# Antibody Fv variants against a bacterial integrase

Target, a bacterial integrase: MSTISKGDLQFTYSWTAIRGDDPRLTGKPDDVLLNRHEGYEVLPFINSFCSRHNFGGAQATKAHALKAERLIRNQLPSNIRSRQHVSEWLVKYWGTYQ

Starting Fv, numbered sequentially along each chain: VH: QVQLVQSGAEVKKPGSSVKVSCKASGGSIRDLDISWVRQAPGQGLEWMGWIDPKFDVTNYAQKFQGRVIITADESSNTAYMELNSLKSEDTAVYYCAKEGGPEYSSSGIPFYRRLVIWGQGTMVTVSS VL: DIVLTQTPLSLPVSLGDQASISCRSSQSVSYLGLSDPLHWYLQKPGQSPKLLIYKASDRASGVPDRFSGSGSGTDFTLKISRVEAEDLGVYFCSQGNYNGPITFGAGTKLELK

All structures and binding changes here are computed by a structure prediction model, not measured.

## Round 1

The changes are F to V at heavy-chain position 55 and N to Y at light-chain position 99. The phenylalanine lies against target I80, E88, W89 and Y93, the asparagine against target T96.

Predicted affinity falls, so the starting Fv remains the parent sequence. The variant cannot be placed reliably, but valine may be too small to cover that largely hydrophobic patch.

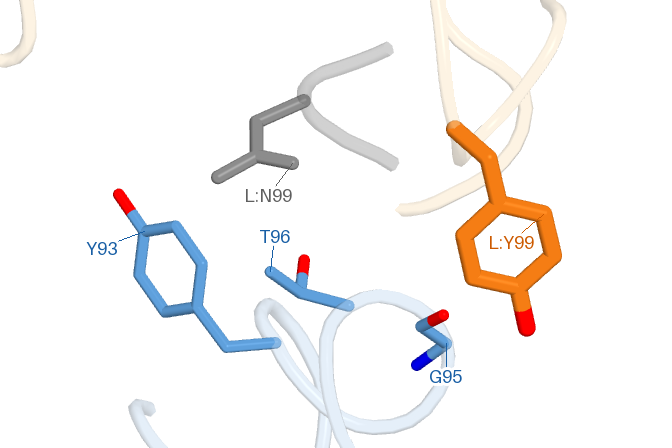
Light-chain N to Y at position 99, overlaid on the parent's pose near target Y93, G95 and T96, with the old side chain gray, the new orange and the target blue. Dashes in these pictures mark polar contacts in a single prediction; only those that persist from model to model count as bonds in the text.

## Round 2

The heavy chain takes I to N at position 109 and F to L at position 111. The isoleucine contacts target F49, H53, F55, V91 and W94 and shares a backbone hydrogen bond with target N54. The phenylalanine rests on target K92.

This is a poorer predicted binder, and the parent sequence stays. No dependable pose emerges, though a polar amide plausibly suits those greasy neighbours badly.

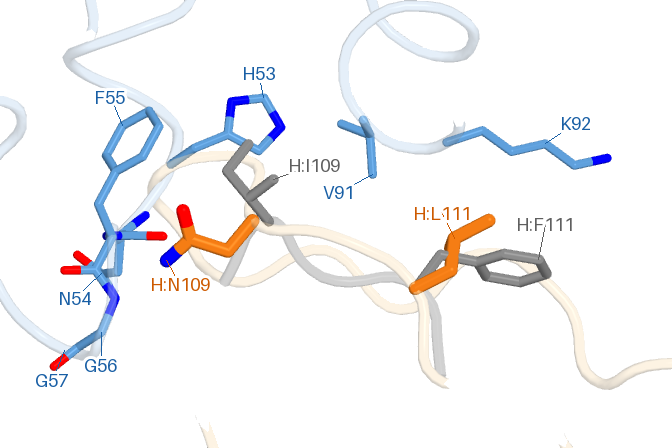
Heavy-chain I to N at position 109 and F to L at position 111, overlaid on the parent's pose near target F55, V91 and K92.

## Round 3

The light chain takes Y to K at position 31 and L to I at position 34. The tyrosine touches target G95 and hydrogen-bonds to its backbone, while the leucine meets target G56.

Predicted binding is about the same, and neither change is kept. Light-chain I34 still meets target G56. Light-chain K31 finds no lasting partner, suggesting the tyrosine's contacts are dispensable.

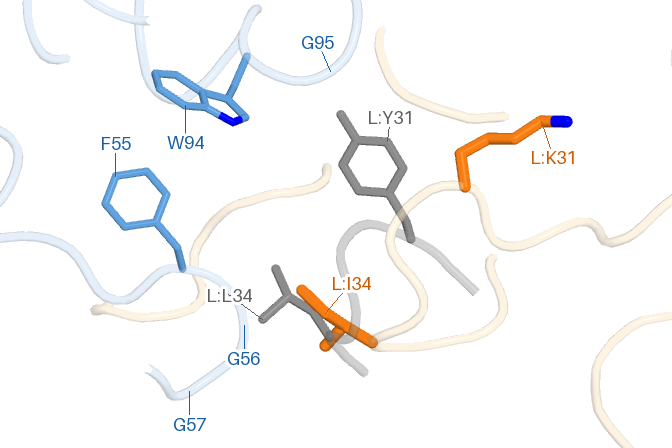
Light-chain Y to K at position 31 and L to I at position 34, near target G56, W94 and G95.

## Round 4

The changes are P to L at heavy-chain position 102, P to F at heavy-chain position 110 and P to R at light-chain position 101. None of these prolines consistently touches the target.

Predicted affinity rises, and this becomes the parent sequence. Heavy-chain L102 rests on target E88, heavy-chain F110 grazes target V91, and the arginine has no steady partner. The pose shifts: heavy-chain Y104 hydrogen-bonds to target E88, and heavy-chain I109 trades target H53, F55 and W94 for S87. Removing rigid prolines may let the loops settle against the target helix.

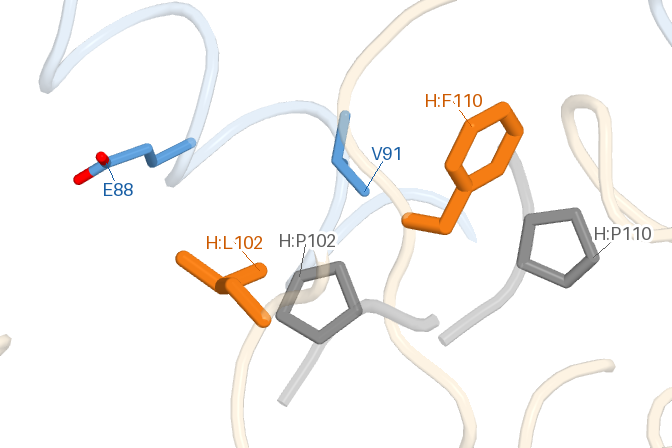
Heavy-chain P to L at position 102 and P to F at position 110, with target E88 and V91.

## Round 5

Heavy-chain D to T at position 52 joins light-chain L to Y at position 32 and G to K at position 100. The aspartate forms a salt bridge with target K92 and a hydrogen bond with target Y93. The leucine contacts target F49, H53, F55, V91 and W94, and the glycine skims target G95 and T96.

Predicted binding is far weaker, and the changes are dropped. The pose is uncertain, so a lost charge pair and crowding by larger side chains are only possible causes.

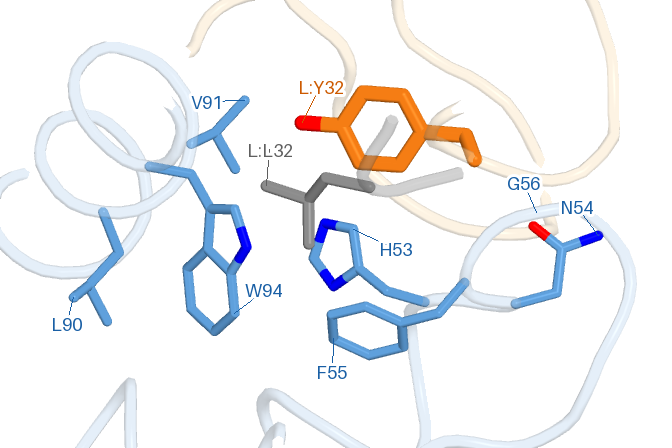
Light-chain L to Y at position 32, overlaid on the parent's pose near target H53, F55, V91 and W94.

## Round 6

This round pairs L to G at heavy-chain position 102 with G to F at light-chain position 33. The leucine rests on target E88, and the original glycine brushes target N54, F55 and G56.

The modelled interaction gets much weaker, so the parent sequence stands. Light-chain F33 reaches target H53 and V91, but heavy-chain residues 102 and 104 stop packing against target E88, and heavy-chain I109 leaves target S87. The new ring apparently cannot offset a looser hold on the helix.

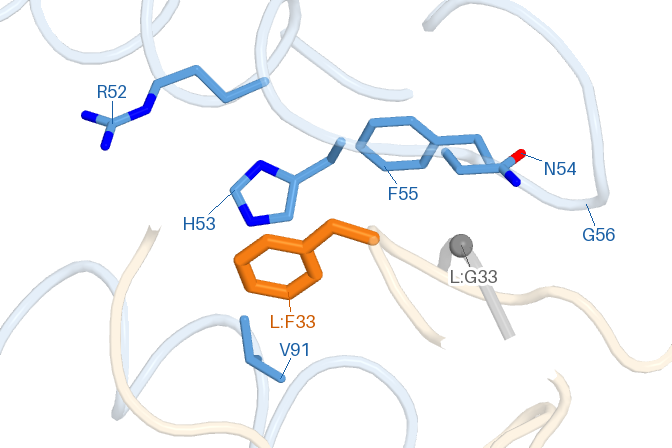
Light-chain G to F at position 33, near target H53, N54 and V91.

## Round 7

The changes are D to E at heavy-chain position 33 and Y to L at light-chain position 31. The aspartate pairs with target K92, while the tyrosine lies against target W94 and G95, hydrogen-bonding to their backbone.

Predicted affinity holds level, and the parent sequence stays. Glutamate keeps the salt bridge, so charge may matter more than length here. Leucine only grazes target G95, whose new backbone hydrogen bond with light-chain N99 perhaps compensates.

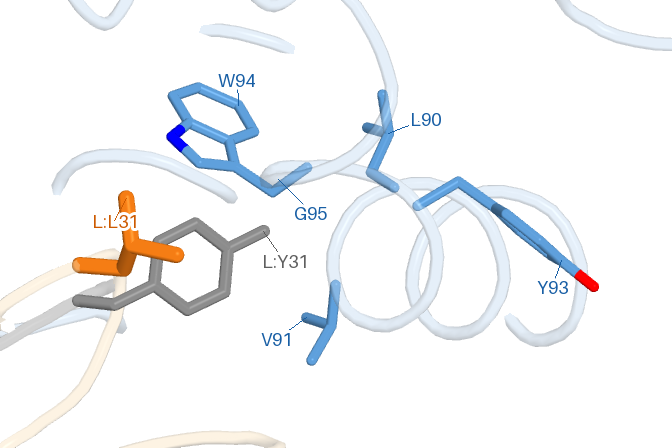
Light-chain Y to L at position 31, near target W94 and G95.

## Round 8

Heavy-chain G to D at position 108 and F to W at position 111 accompany light-chain G to I at position 100. In order, the old residues brush target R52 and H53, rest on target K92, and skim target G95 and T96.

Predicted binding is weaker, and the variant is set aside. The aspartate forms a salt bridge with target R52 and tryptophan stays on target K92, but isoleucine makes no steady contact. The pose shifts, possibly to accommodate the added bulk.

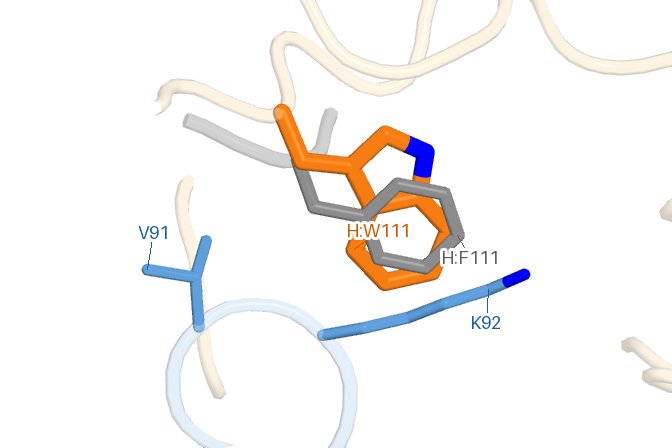
Heavy-chain F to W at position 111, with target V91 and K92.

## Round 9

The heavy chain takes L to P at position 102 and V to T at position 116. The leucine contacts target E88, whereas the valine has no regular target partner.

Predicted affinity falls, and neither change is kept. Neither new residue holds the target, and heavy-chain I109 loses target V91. As in round 6, this suggests the leucine is useful without isolating its effect.

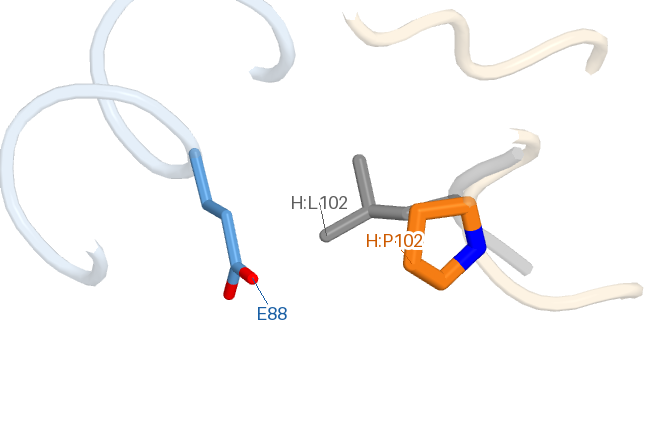
Heavy-chain L to P at position 102, with target E88.

## Round 10

The heavy-chain changes are W to E at position 50 and F to D at position 111. Both rings flank target K92, and the tryptophan also meets target Y93.

The result is a poorer predicted binder and is discarded. The aspartate gains a salt bridge with target K92, while the glutamate scarcely reaches target Y93. Already paired with heavy-chain D33 and D52, that lysine probably benefits more from aromatic cover than from further acids.

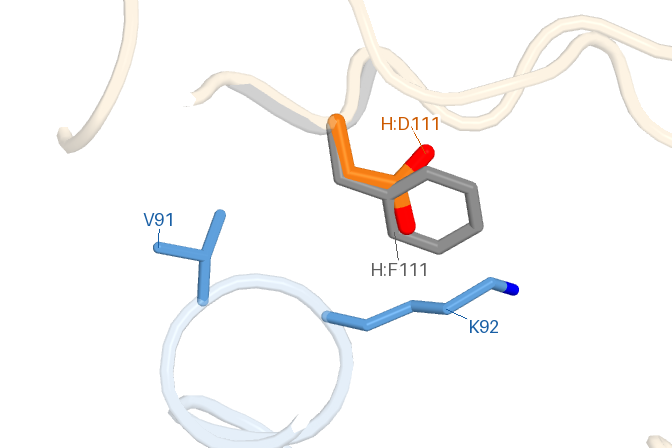
Heavy-chain F to D at position 111, with target V91 and K92.

## Round 11

This round combines G to I at heavy-chain position 108 with S to L at light-chain position 30. The glycine brushes target R52 and H53, and the serine has no stable target contact.

The modelled interaction gets stronger, and both changes enter the parent sequence. Isoleucine settles against target H53, leucine meets target G56, and heavy-chain S107 gains a backbone hydrogen bond with target R52. Extra nonpolar packing along this stretch is a likely reason.

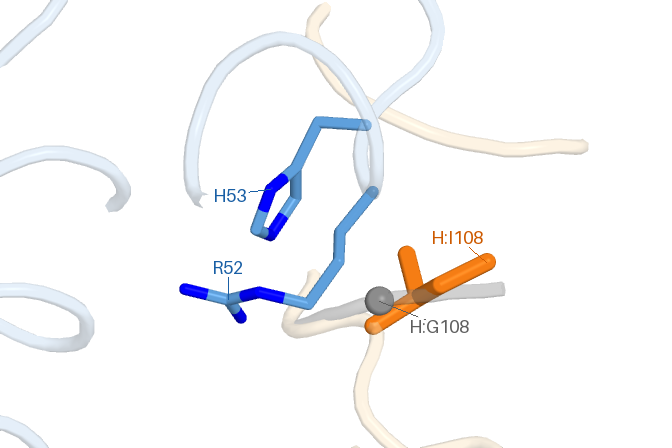
Heavy-chain G to I at position 108, with target R52 and H53.

## Round 12

The heavy chain takes Y to K at position 104 and I to N at position 109. The tyrosine touches and hydrogen-bonds to target E88. The isoleucine contacts target S87, E88 and V91, with a backbone hydrogen bond to target H53.

Predicted binding is weaker, leaving the parent sequence in place. Lysine finds no steady partner despite the nearby acid. Asparagine hydrogen-bonds to target E88, which seemingly cannot replace the lost packing.

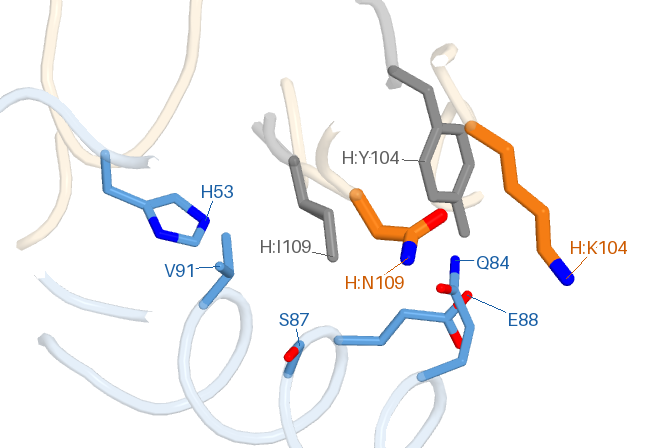
Heavy-chain Y to K at position 104 and I to N at position 109, near target S87, E88 and V91.

## Round 13

The heavy-chain changes are S to G at position 107 and R to G at position 113. The serine has a backbone hydrogen bond with target R52, while the arginine makes no lasting target contact.

Predicted affinity falls, and both changes are dropped. Heavy-chain G107 only grazes target R52, and heavy-chain G113 has no steady partner. The glycines may leave the loop too flexible.

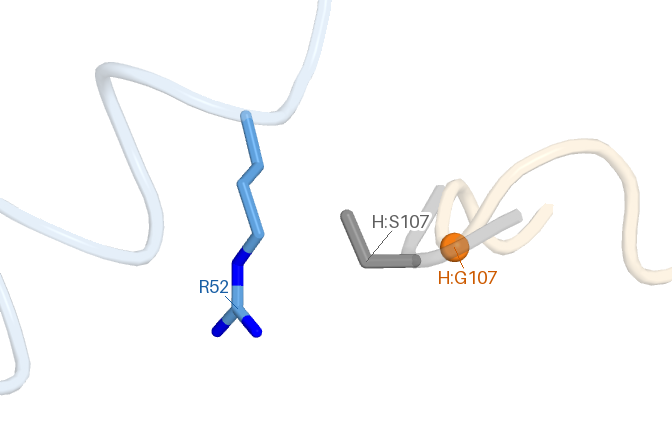
Heavy-chain S to G at position 107, with target R52.

## Round 14

The changes are F to Y at heavy-chain position 111 and L to I at light-chain position 34. The phenylalanine rests on target K92, and the leucine lightly touches target N54.

This is a better predicted binder and becomes the parent sequence. Both new residues keep the same partners, and heavy-chain W50 leaves target K92, so the contacts do not explain the gain.

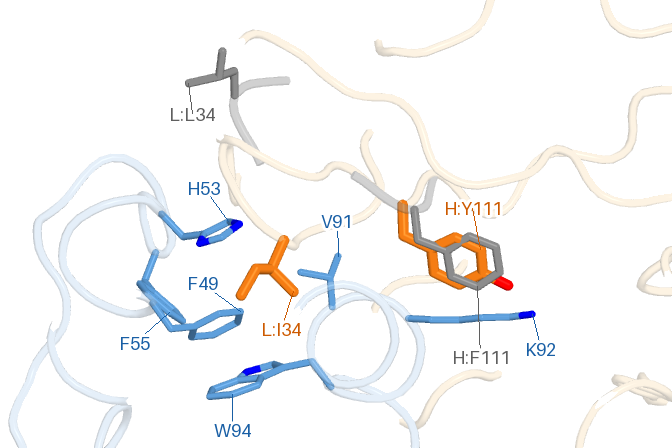
Heavy-chain F to Y at position 111 and light-chain L to I at position 34, near target F55, V91 and K92, with the old binder overlaid on the new pose.

## Round 15

Heavy-chain S to G at position 107 now accompanies light-chain N to V at position 97. The serine has its backbone hydrogen bond with target R52, and the asparagine skims target G95.

Predicted binding is essentially unchanged, and the parent sequence stays. Glycine brushes target R52 and valine brushes target G95. The hydrogen bond seems expendable, hinting that losing heavy-chain R113 mattered in round 13.

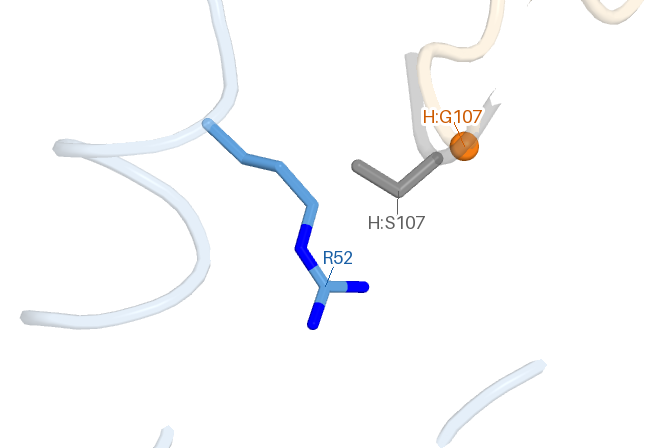
Heavy-chain S to G at position 107, beside target R52.

## Round 16

This round pairs R to S at heavy-chain position 30 with G to P at light-chain position 100. The arginine has no regular target partner, while the glycine bonds backbone to backbone with target G95.

The modelled interaction gets weaker, and neither change is kept. Serine likewise lacks a partner. Proline touches target G95 without the hydrogen bond, plausibly because it has no amide hydrogen and restricts the backbone.

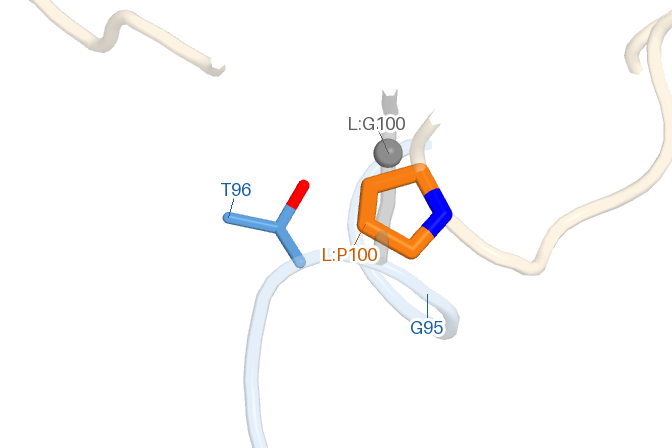
Light-chain G to P at position 100, with target G95 and T96.

## Round 17

The changes are R to A at heavy-chain position 114 and S to T at light-chain position 35. Neither original residue consistently touches the target.

Predicted affinity falls sharply, and the parent sequence stands. The replacements make no steady contacts either, so the interface offers no explanation. These positions may support loop shape.

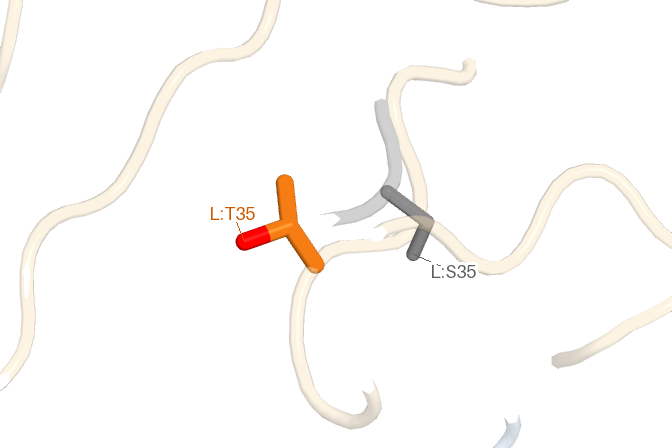
Light-chain S to T at position 35, with the old binder overlaid on the new pose and no target residue close enough to draw.

## What the predictions favor

The best design comes from round 14 and also carries the changes from rounds 4 and 11. Its predicted binding is far stronger than that of the starting Fv, with moderate confidence in the modelled interface.

Final sequence: VH: QVQLVQSGAEVKKPGSSVKVSCKASGGSIRDLDISWVRQAPGQGLEWMGWIDPKFDVTNYAQKFQGRVIITADESSNTAYMELNSLKSEDTAVYYCAKEGGLEYSSSIIFYYRRLVIWGQGTMVTVSS VL: DIVLTQTPLSLPVSLGDQASISCRSSQSVLYLGISDPLHWYLQKPGQSPKLLIYKASDRASGVPDRFSGSGSGTDFTLKISRVEAEDLGVYFCSQGNYNGRITFGAGTKLELK

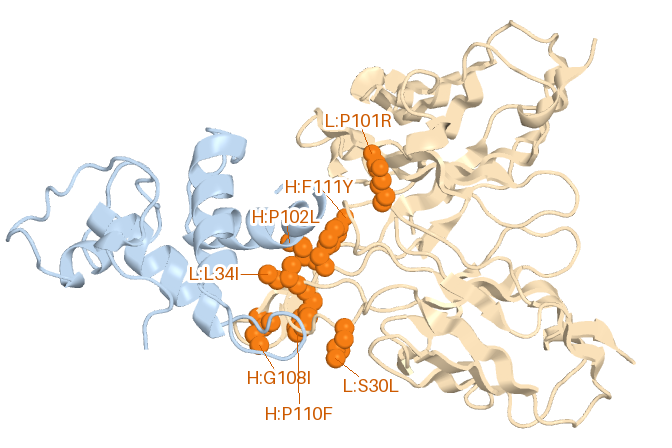
The final complex, with the target pale blue, the binder pale orange and side chains that differ from the start as orange spheres.

The predictions favor acids at heavy-chain positions 33 and 52 to pair with target K92, and a tyrosine-sized ring at heavy-chain position 111 to cover it. Heavy-chain W50, F55 and V57 supply hydrophobic surface around target Y93. Nonpolar or aromatic side chains at heavy-chain positions 102, 104 and 109 suit the helix around target E88. Glycines at light-chain positions 33 and 100 allow backbone hydrogen bonds with target N54 and G95, respectively.

Predicted binding is weaker in variants that swap hydrophobic packing for polar groups, enlarge those glycines, or remove heavy-chain R113 or R114 despite their lack of steady target contacts. Because every round combines changes, these preferences for individual positions remain inferences.